Interviewer: What surface of the target does this binder cover?

Designer: It covers the N-terminal strand and neighboring helices of the mRNA interferase HigB from Deinococcus. The binder is a nanobody, and residues are numbered sequentially along each chain, without an antibody numbering scheme. Every structure and binding effect discussed here is predicted by computation, with nothing measured in a laboratory.

Interviewer: The target sequence is: MNVIAFKTLQAFAAECPDAEASLAAWYKHVRAAEYRSFADVKADFGSADWVEGFIVFNIGGNKYRLIVSPNFTYKTFFVKHILTHRQYDNWEP

The starting nanobody is: EVKLVESGGGLVQPGGSLRLSCAASGFTFSAYQMGWYRQTPGKQRDLVADIITAKITYYGDSVKGRFTISRDNTKNTVYLQMNSLKPEDTAVYYCAAQDWDSPEPSYWGQGTQVTVSS

Predicted structure:
Amino acid sequence: MNVIAFKTLQAFAAECPDAEASLAAWYKHVRAAEYRSFADVKADFGSADWVEGFIVFNIGGNKYRLIVSPNFTYKTFFVKHILTHRQYDNWEP
Amino acid sequence: EVKLVESGGGLVQPGGSLRLSCAASGFTFSAYQMGWYRQTPGKQRDLVADIITAKITYYGDSVKGRFTISRDNTKNTVYLQMNSLKPEDTAVYYCAAQDWDSPEPSYWGQGTQVTVSS
């Protein structure tokens, strides 16, 4: 998948250095993969959720939620937010 | 004006090493995803590697373990260290910068030739 994420990932990695390794692993995996639907994503990321047109990934063991807007036709993920568990509880799609 | 200027290409024997550099100007370098692509005649440009941060990187399968991408935001420069070079690495190598909203790179360098032959 192509990943449009630079501003969001750069900003979050600077604020939360403990997340960087998990984000790097996620980026490498997704960048190498081709997903046709959320079912393909769920097969790779068993804890991933579909929420109102977004994919929500667990990062750093459950500390963080990575929120992605997918376009499966263009094989592109747009990273919208990286939230702490607490911030995610208040997130509205 | 945006400029990306590659250097460090050349002729090298198989098993050799080269280090490519790309000097960037005309934009906020630290705010862009940088990448290296390569192209052989008659083919599309292939992604070699890209970089968001020093730890958030990706490599194409054919170069993984041999090539290393890095960036220095204080010098506005992105690098590609190429080790254990093979004849199939022969190509024109392009530096690219990608805006957050674009699915493809917005800016390209002019390219630098890398030739690997005995």

In the nanobody's CDR1, Gln33 rests against target Phe6 and hydrogen bonds to target Tyr27. What does Q33L do?

Designer: It is predicted to strengthen binding, and this mutant becomes the best design so far. Leucine gives up the hydrogen bond but stays against Phe6. Binder Trp100 gains contacts with target Ala5 and Phe6, including a backbone hydrogen bond to Ala5, while some packing elsewhere is lost. A nonpolar side chain may suit these aromatic neighbors better than an amide.

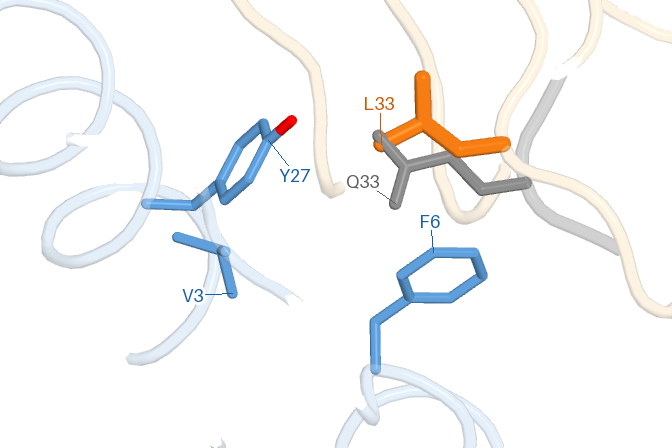
Q33L with target Val3, Phe6 and Tyr27, showing the old side chain in gray, the new one in orange and target residues in blue. Throughout, dashed lines are the polar contacts of just the one model drawn; the text goes by what most predictions agree on, which may be fewer bonds.

Interviewer: In CDR3, Gln98 only grazes target Phe6. What happens with Q98R?

Designer: Predicted binding is stronger, so it is carried forward with Leu33. Arg98 hydrogen bonds to target Asn2 and the backbone of Val3, so its length probably helps it reach the strand. Elsewhere, binder Ile56 gains contact with target Leu23, and binder Asp50 loses its packing against target Tyr27.

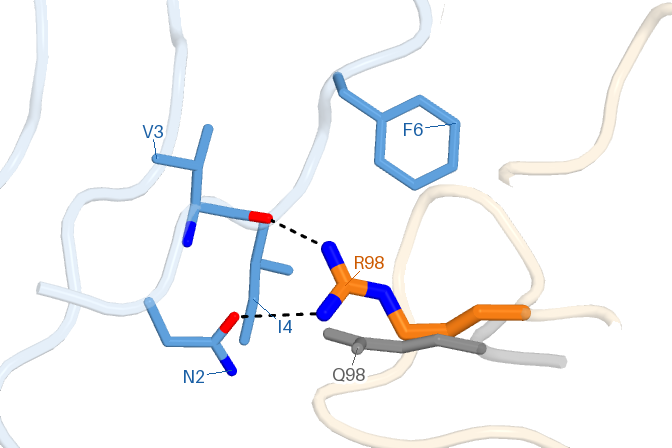
Q98R with target Asn2, Val3, Ile4 and Phe6.

Interviewer: Asp101, also in CDR3, has only faint contact with target Ile4 and Ala5. How does D101I fare?

Designer: This mutant is predicted to bind far worse than the best design so far, and Asp101 stays. Isoleucine merely brushes Ile4, and binder Ile56 loses target Leu23. Those small changes do not explain so large an effect.

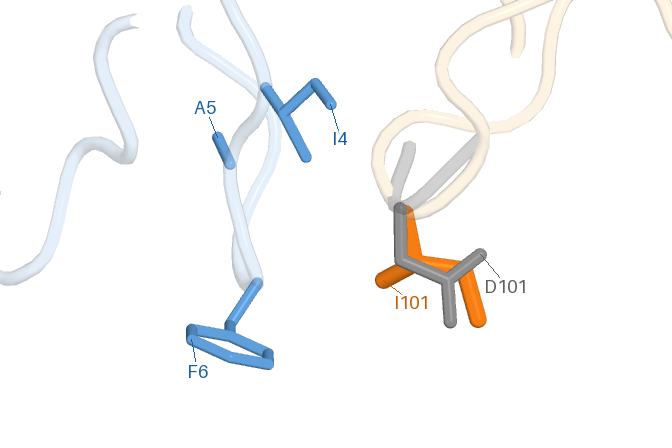
D101I with target Ile4, Ala5 and Phe6.

Interviewer: In CDR2, Thr57 scarcely reaches target Tyr27 and Lys28. What about T57W?

Designer: It is computed to be unfavorable and is dropped. Tryptophan does lie against Lys28, but binder Ile56 parts from target Leu23. The bulky ring may make its contact at the expense of the loop's fit.

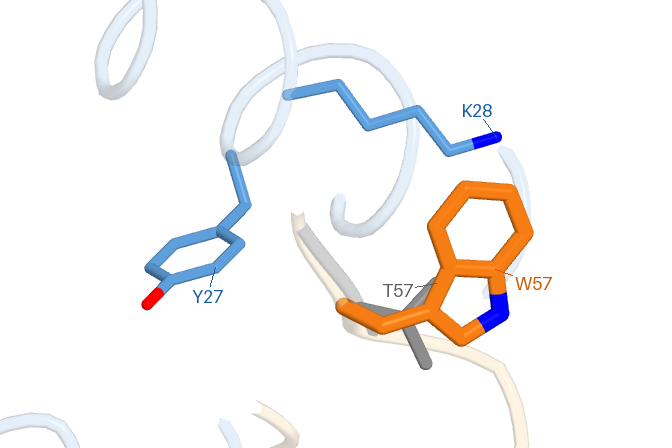
T57W with target Tyr27 and Lys28.

Interviewer: Back at binder Asp101, on the fringe of target Ile4 and Ala5, what does D101F give?

Designer: Predicted binding is weaker, so aspartate remains. The ring hardly engages either residue, and binder Ile56 again loses target Leu23. Together with isoleucine, this suggests that a hydrophobic group finds little to bury itself against here.

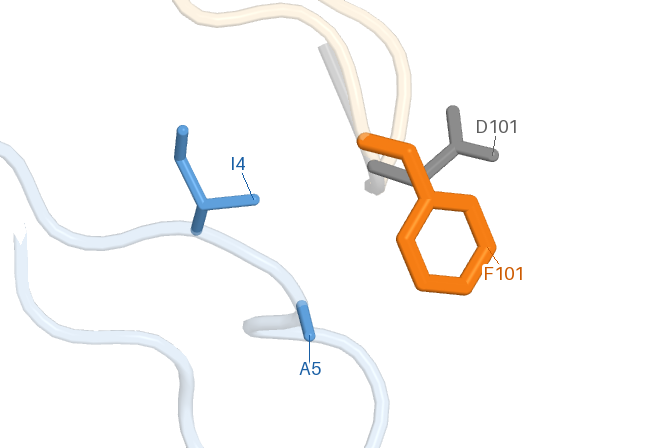
D101F with target Ile4 and Ala5.

Interviewer: Tyr58 in CDR2 lies across target Tyr27, Arg31 and Ala32. How does Y58D compare?

Designer: It is predicted to weaken binding, and tyrosine is kept. Aspartate still meets Tyr27 and Arg31 and forms a salt bridge with the latter, but Ala32 is lost, as is the packing of binder Trp100 against target Ala5. The charge pair apparently cannot replace the ring's broad coverage of the helix.

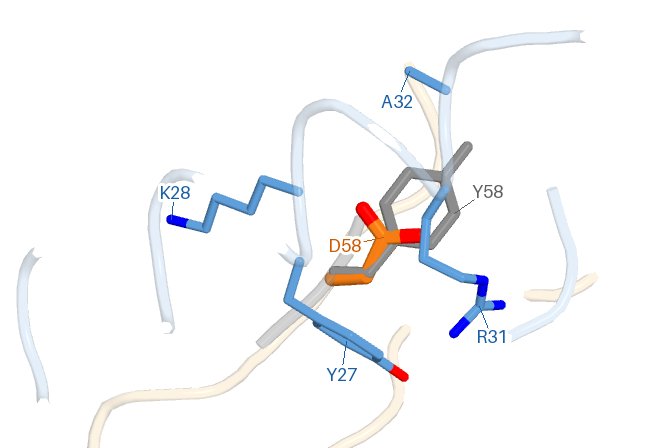
Y58D with target Tyr27, Lys28, Arg31 and Ala32.

Interviewer: Ile52 in CDR2 nestles among target Phe6, Gln10 and Tyr27. What is the effect of I52M?

Designer: The mutant is predicted to bind far worse and is set aside. No reliable arrangement of the complex emerges, so its contacts are unknown. Methionine is also hydrophobic, but longer and more flexible, which suggests that shape matters here.

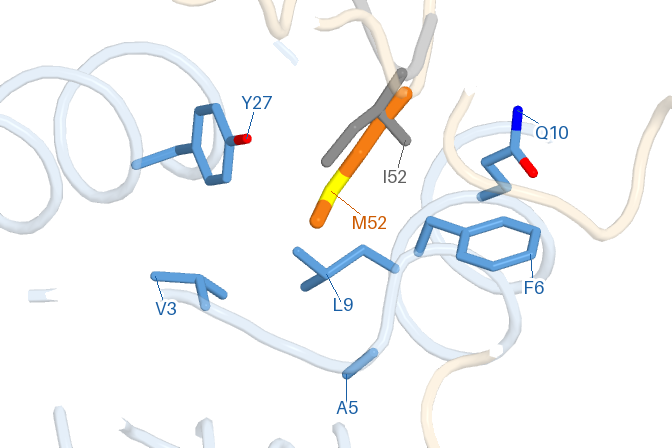
I52M with nearby target residues, including Phe6, Leu9, Gln10 and Tyr27.

Interviewer: And I52H, replacing that same isoleucine between target Phe6, Gln10 and Tyr27?

Designer: That is computed to be strongly unfavorable, so Ile52 stays. The nanobody cannot be placed with confidence. A flat, polar ring is plausibly a poor match for a space that suits a branched hydrocarbon.

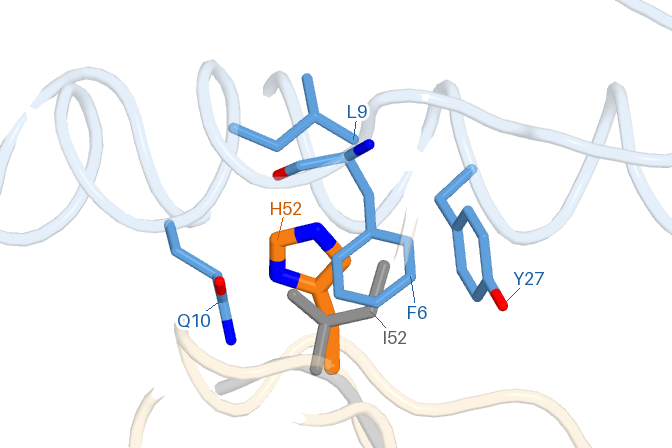
I52H, laid onto the earlier design's pose, with target Phe6, Leu9, Gln10 and Tyr27.

Interviewer: Asparagine is closer to isoleucine in size. How does I52N do among those same target residues?

Designer: Predicted binding is again far weaker, with no trustworthy binding geometry. Burying an amide is costly unless it finds hydrogen bond partners. Taken together, the replacements suggest that this position needs both the shape and the nonpolar character of isoleucine, which is retained.

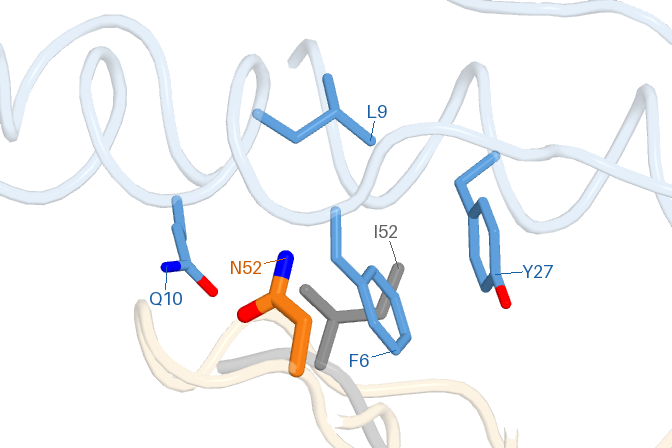
I52N with target Phe6, Leu9, Gln10 and Tyr27.

Interviewer: Binder Leu33 sits against target Phe6. What happens with its isomer, in L33I?

Designer: The swap is predicted to weaken binding greatly, and leucine stays. The modelled complex is too uncertain to read contacts from. Isoleucine is similarly hydrophobic but branches next to the backbone, so the position of the branch may be the problem.

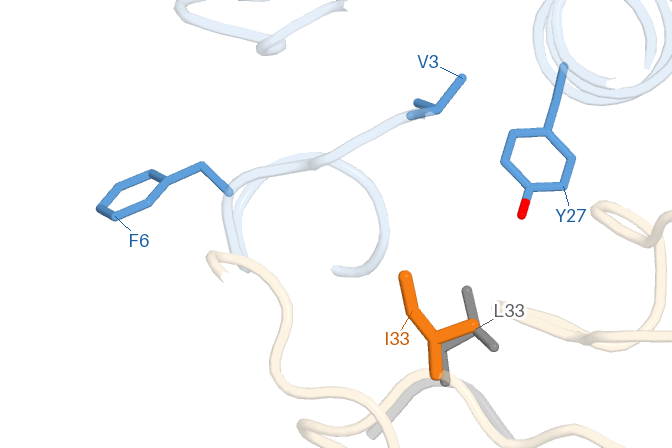
L33I with target Val3, Phe6 and Tyr27.

Interviewer: Binder Arg98 hydrogen bonds to target Asn2 and the Val3 backbone. What does R98M do?

Designer: This mutant is predicted to bind worse, so arginine is kept. Methionine settles against target Phe6 but cannot make those bonds. Binder Pro103 also loses its backbone hydrogen bond to Asn2, and binder Ile56 loses target Leu23. Polar links to the strand seem to be worth more than the added packing.

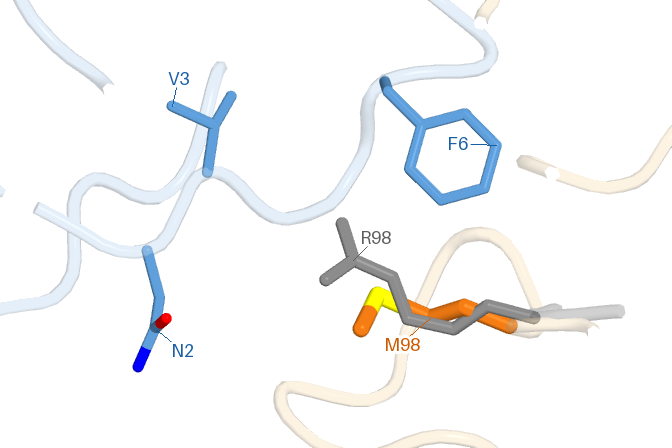
R98M with target Asn2, Val3 and Phe6.

Interviewer: Its CDR3 neighbor Asp99 makes only glancing contact with target Phe6. What about D99E?

Designer: It is computed to be favorable and joins Leu33 and Arg98 in the best design so far. Glutamate carries the same charge on a longer side chain and still only skims Phe6. The contacts offer no explanation for the gain.

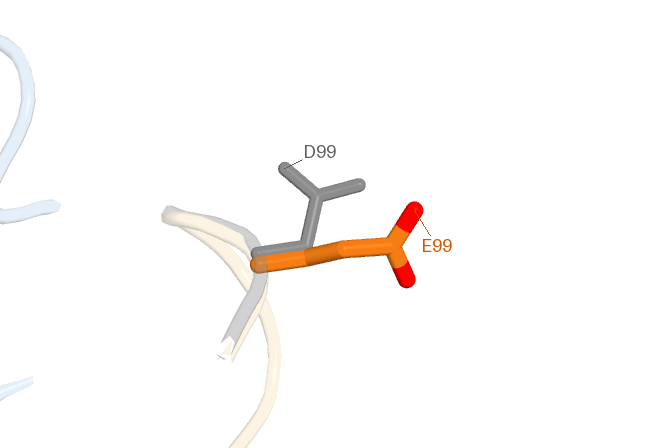
D99E, with no target residue close enough to be drawn.

Interviewer: Returning to binder Leu33 and its contact with target Phe6, how does L33V fare?

Designer: Predicted binding is much weaker, and the mutation is dropped. Valine loses Phe6 and just brushes target Tyr27. Binder Arg98 and Pro103 lose their hydrogen bonds to target Asn2, and Arg98 comes near the likewise positive target Arg31. Valine is shorter than leucine and branches early like isoleucine, which may unsettle the surrounding fit.

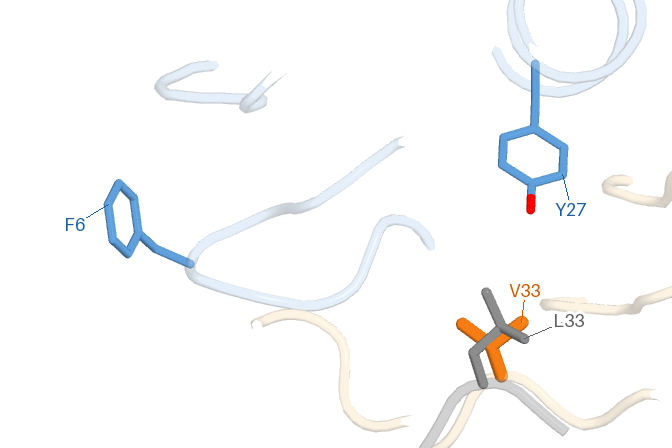
L33V with target Phe6 and Tyr27.

Interviewer: In CDR1, Ala31 lightly touches target Phe6 and Gln10. What does A31D change?

Designer: Predicted binding is about the same, so the best design so far keeps alanine. Aspartate makes equally marginal contact with both residues. The position is probably peripheral enough to tolerate a charge without profiting from it.

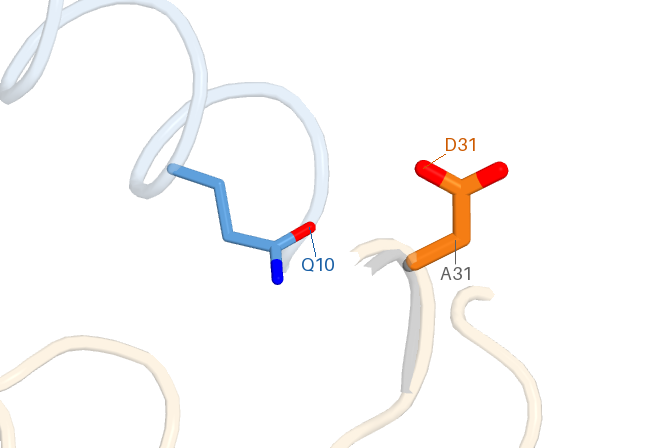
A31D with target Gln10.

Interviewer: L33F puts an aromatic ring where binder Leu33 meets target Phe6. What is the result?

Designer: It is predicted to bind far worse, and Leu33 remains. There is no dependable model of how this mutant sits on the target. The ring may be too bulky for a site that seems to favor leucine's particular reach and branching.

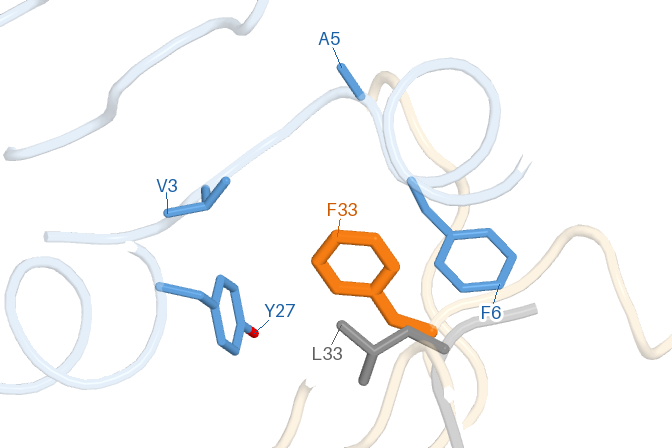
L33F with target Val3, Ala5, Phe6 and Tyr27.

Interviewer: Trp100 in CDR3 lies against target Ala5, Phe6 and Lys7, and its backbone hydrogen bonds to that of Ala5. What does W100N do?

Designer: It is predicted to strengthen binding and is carried forward. Asparagine preserves those contacts and adds hydrogen bonds to the backbone of Phe6 and Lys7. These residues begin a helix, where backbone NH groups often lack partners, so a small amide probably helps satisfy them. Binder Ile52 also gains a backbone hydrogen bond to target Gln10, although binder Arg98 now lies near the positive charge of target Arg31.

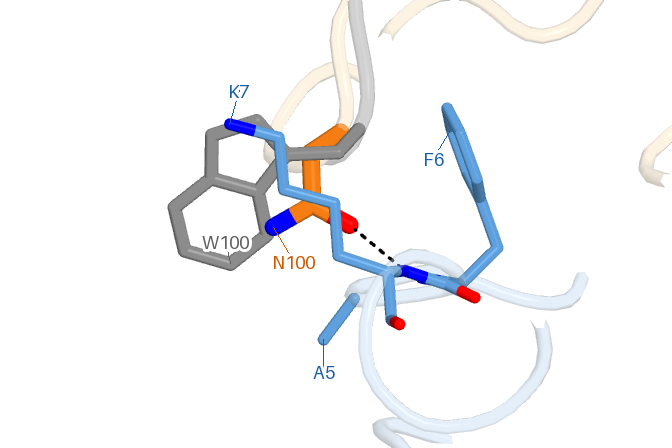
W100N with target Ala5, Phe6 and Lys7.

Interviewer: With binder Asn100 bonded to the backbone of target Ala5, Phe6 and Lys7, how does N100F compare?

Designer: It is computed to be strongly unfavorable, so asparagine stays. Phenylalanine retains the packing and the backbone bond to Ala5, but loses the bonds to Phe6 and Lys7. Binder Ile56 loses target Leu23, and binder Arg98 is no longer close to target Arg31. Since both aromatic residues trail asparagine, its side-chain hydrogen bonds are the likely advantage.

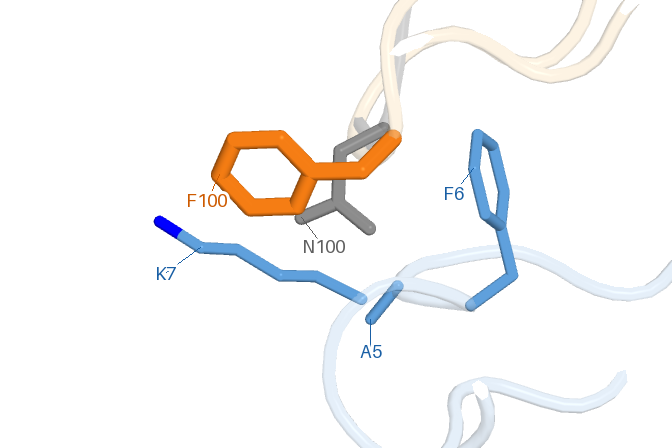
N100F with target Ala5, Phe6 and Lys7.

Interviewer: Which design is best overall?

Designer: The one combining Q33L, Q98R, D99E and W100N. It is predicted to bind far better than the starting nanobody, and its interface is modelled with confidence. Its sequence is: EVKLVESGGGLVQPGGSLRLSCAASGFTFSAYLMGWYRQTPGKQRDLVADIITAKITYYGDSVKGRFTISRDNTKNTVYLQMNSLKPEDTAVYYCAARENDSPEPSYWGQGTQVTVSS

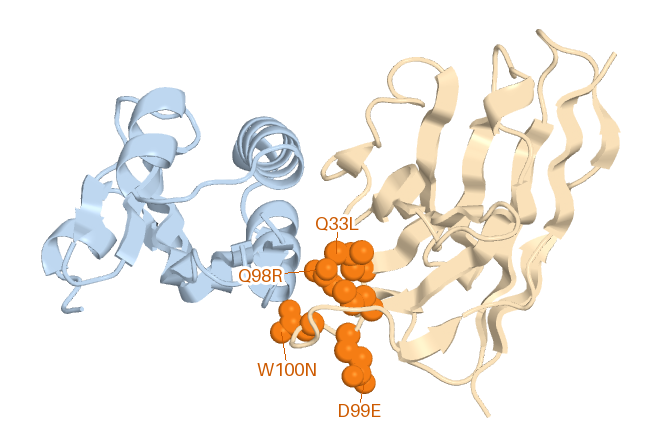
The whole final complex, with the target in pale blue, the binder in pale orange and the side chains that differ from the start as orange spheres.

Interviewer: What does this target want from a binder?

Designer: The predictions favor closely fitted nonpolar side chains around target Phe6 and Tyr27, with leucine at binder position 33 and isoleucine at 52, plus the ring of binder Tyr58 along the helix. Binder Asp50, Thr53 and Ile56 also contact that helix, though no mutant tests them.

At the target's N-terminal end, they favor hydrogen bonding: a long donor, binder Arg98, for the strand, and a small amide, binder Asn100, for the start of the helix. Glutamate is preferred to aspartate at binder position 99, for unclear reasons.

In the binder, the predictions argue against early branching or an aromatic ring at 33, flexible or polar replacements at 52, tryptophan at 57, trading the ring at 58 for a salt bridge, and hydrophobic side chains in place of the polar ones at 98, 100 and 101.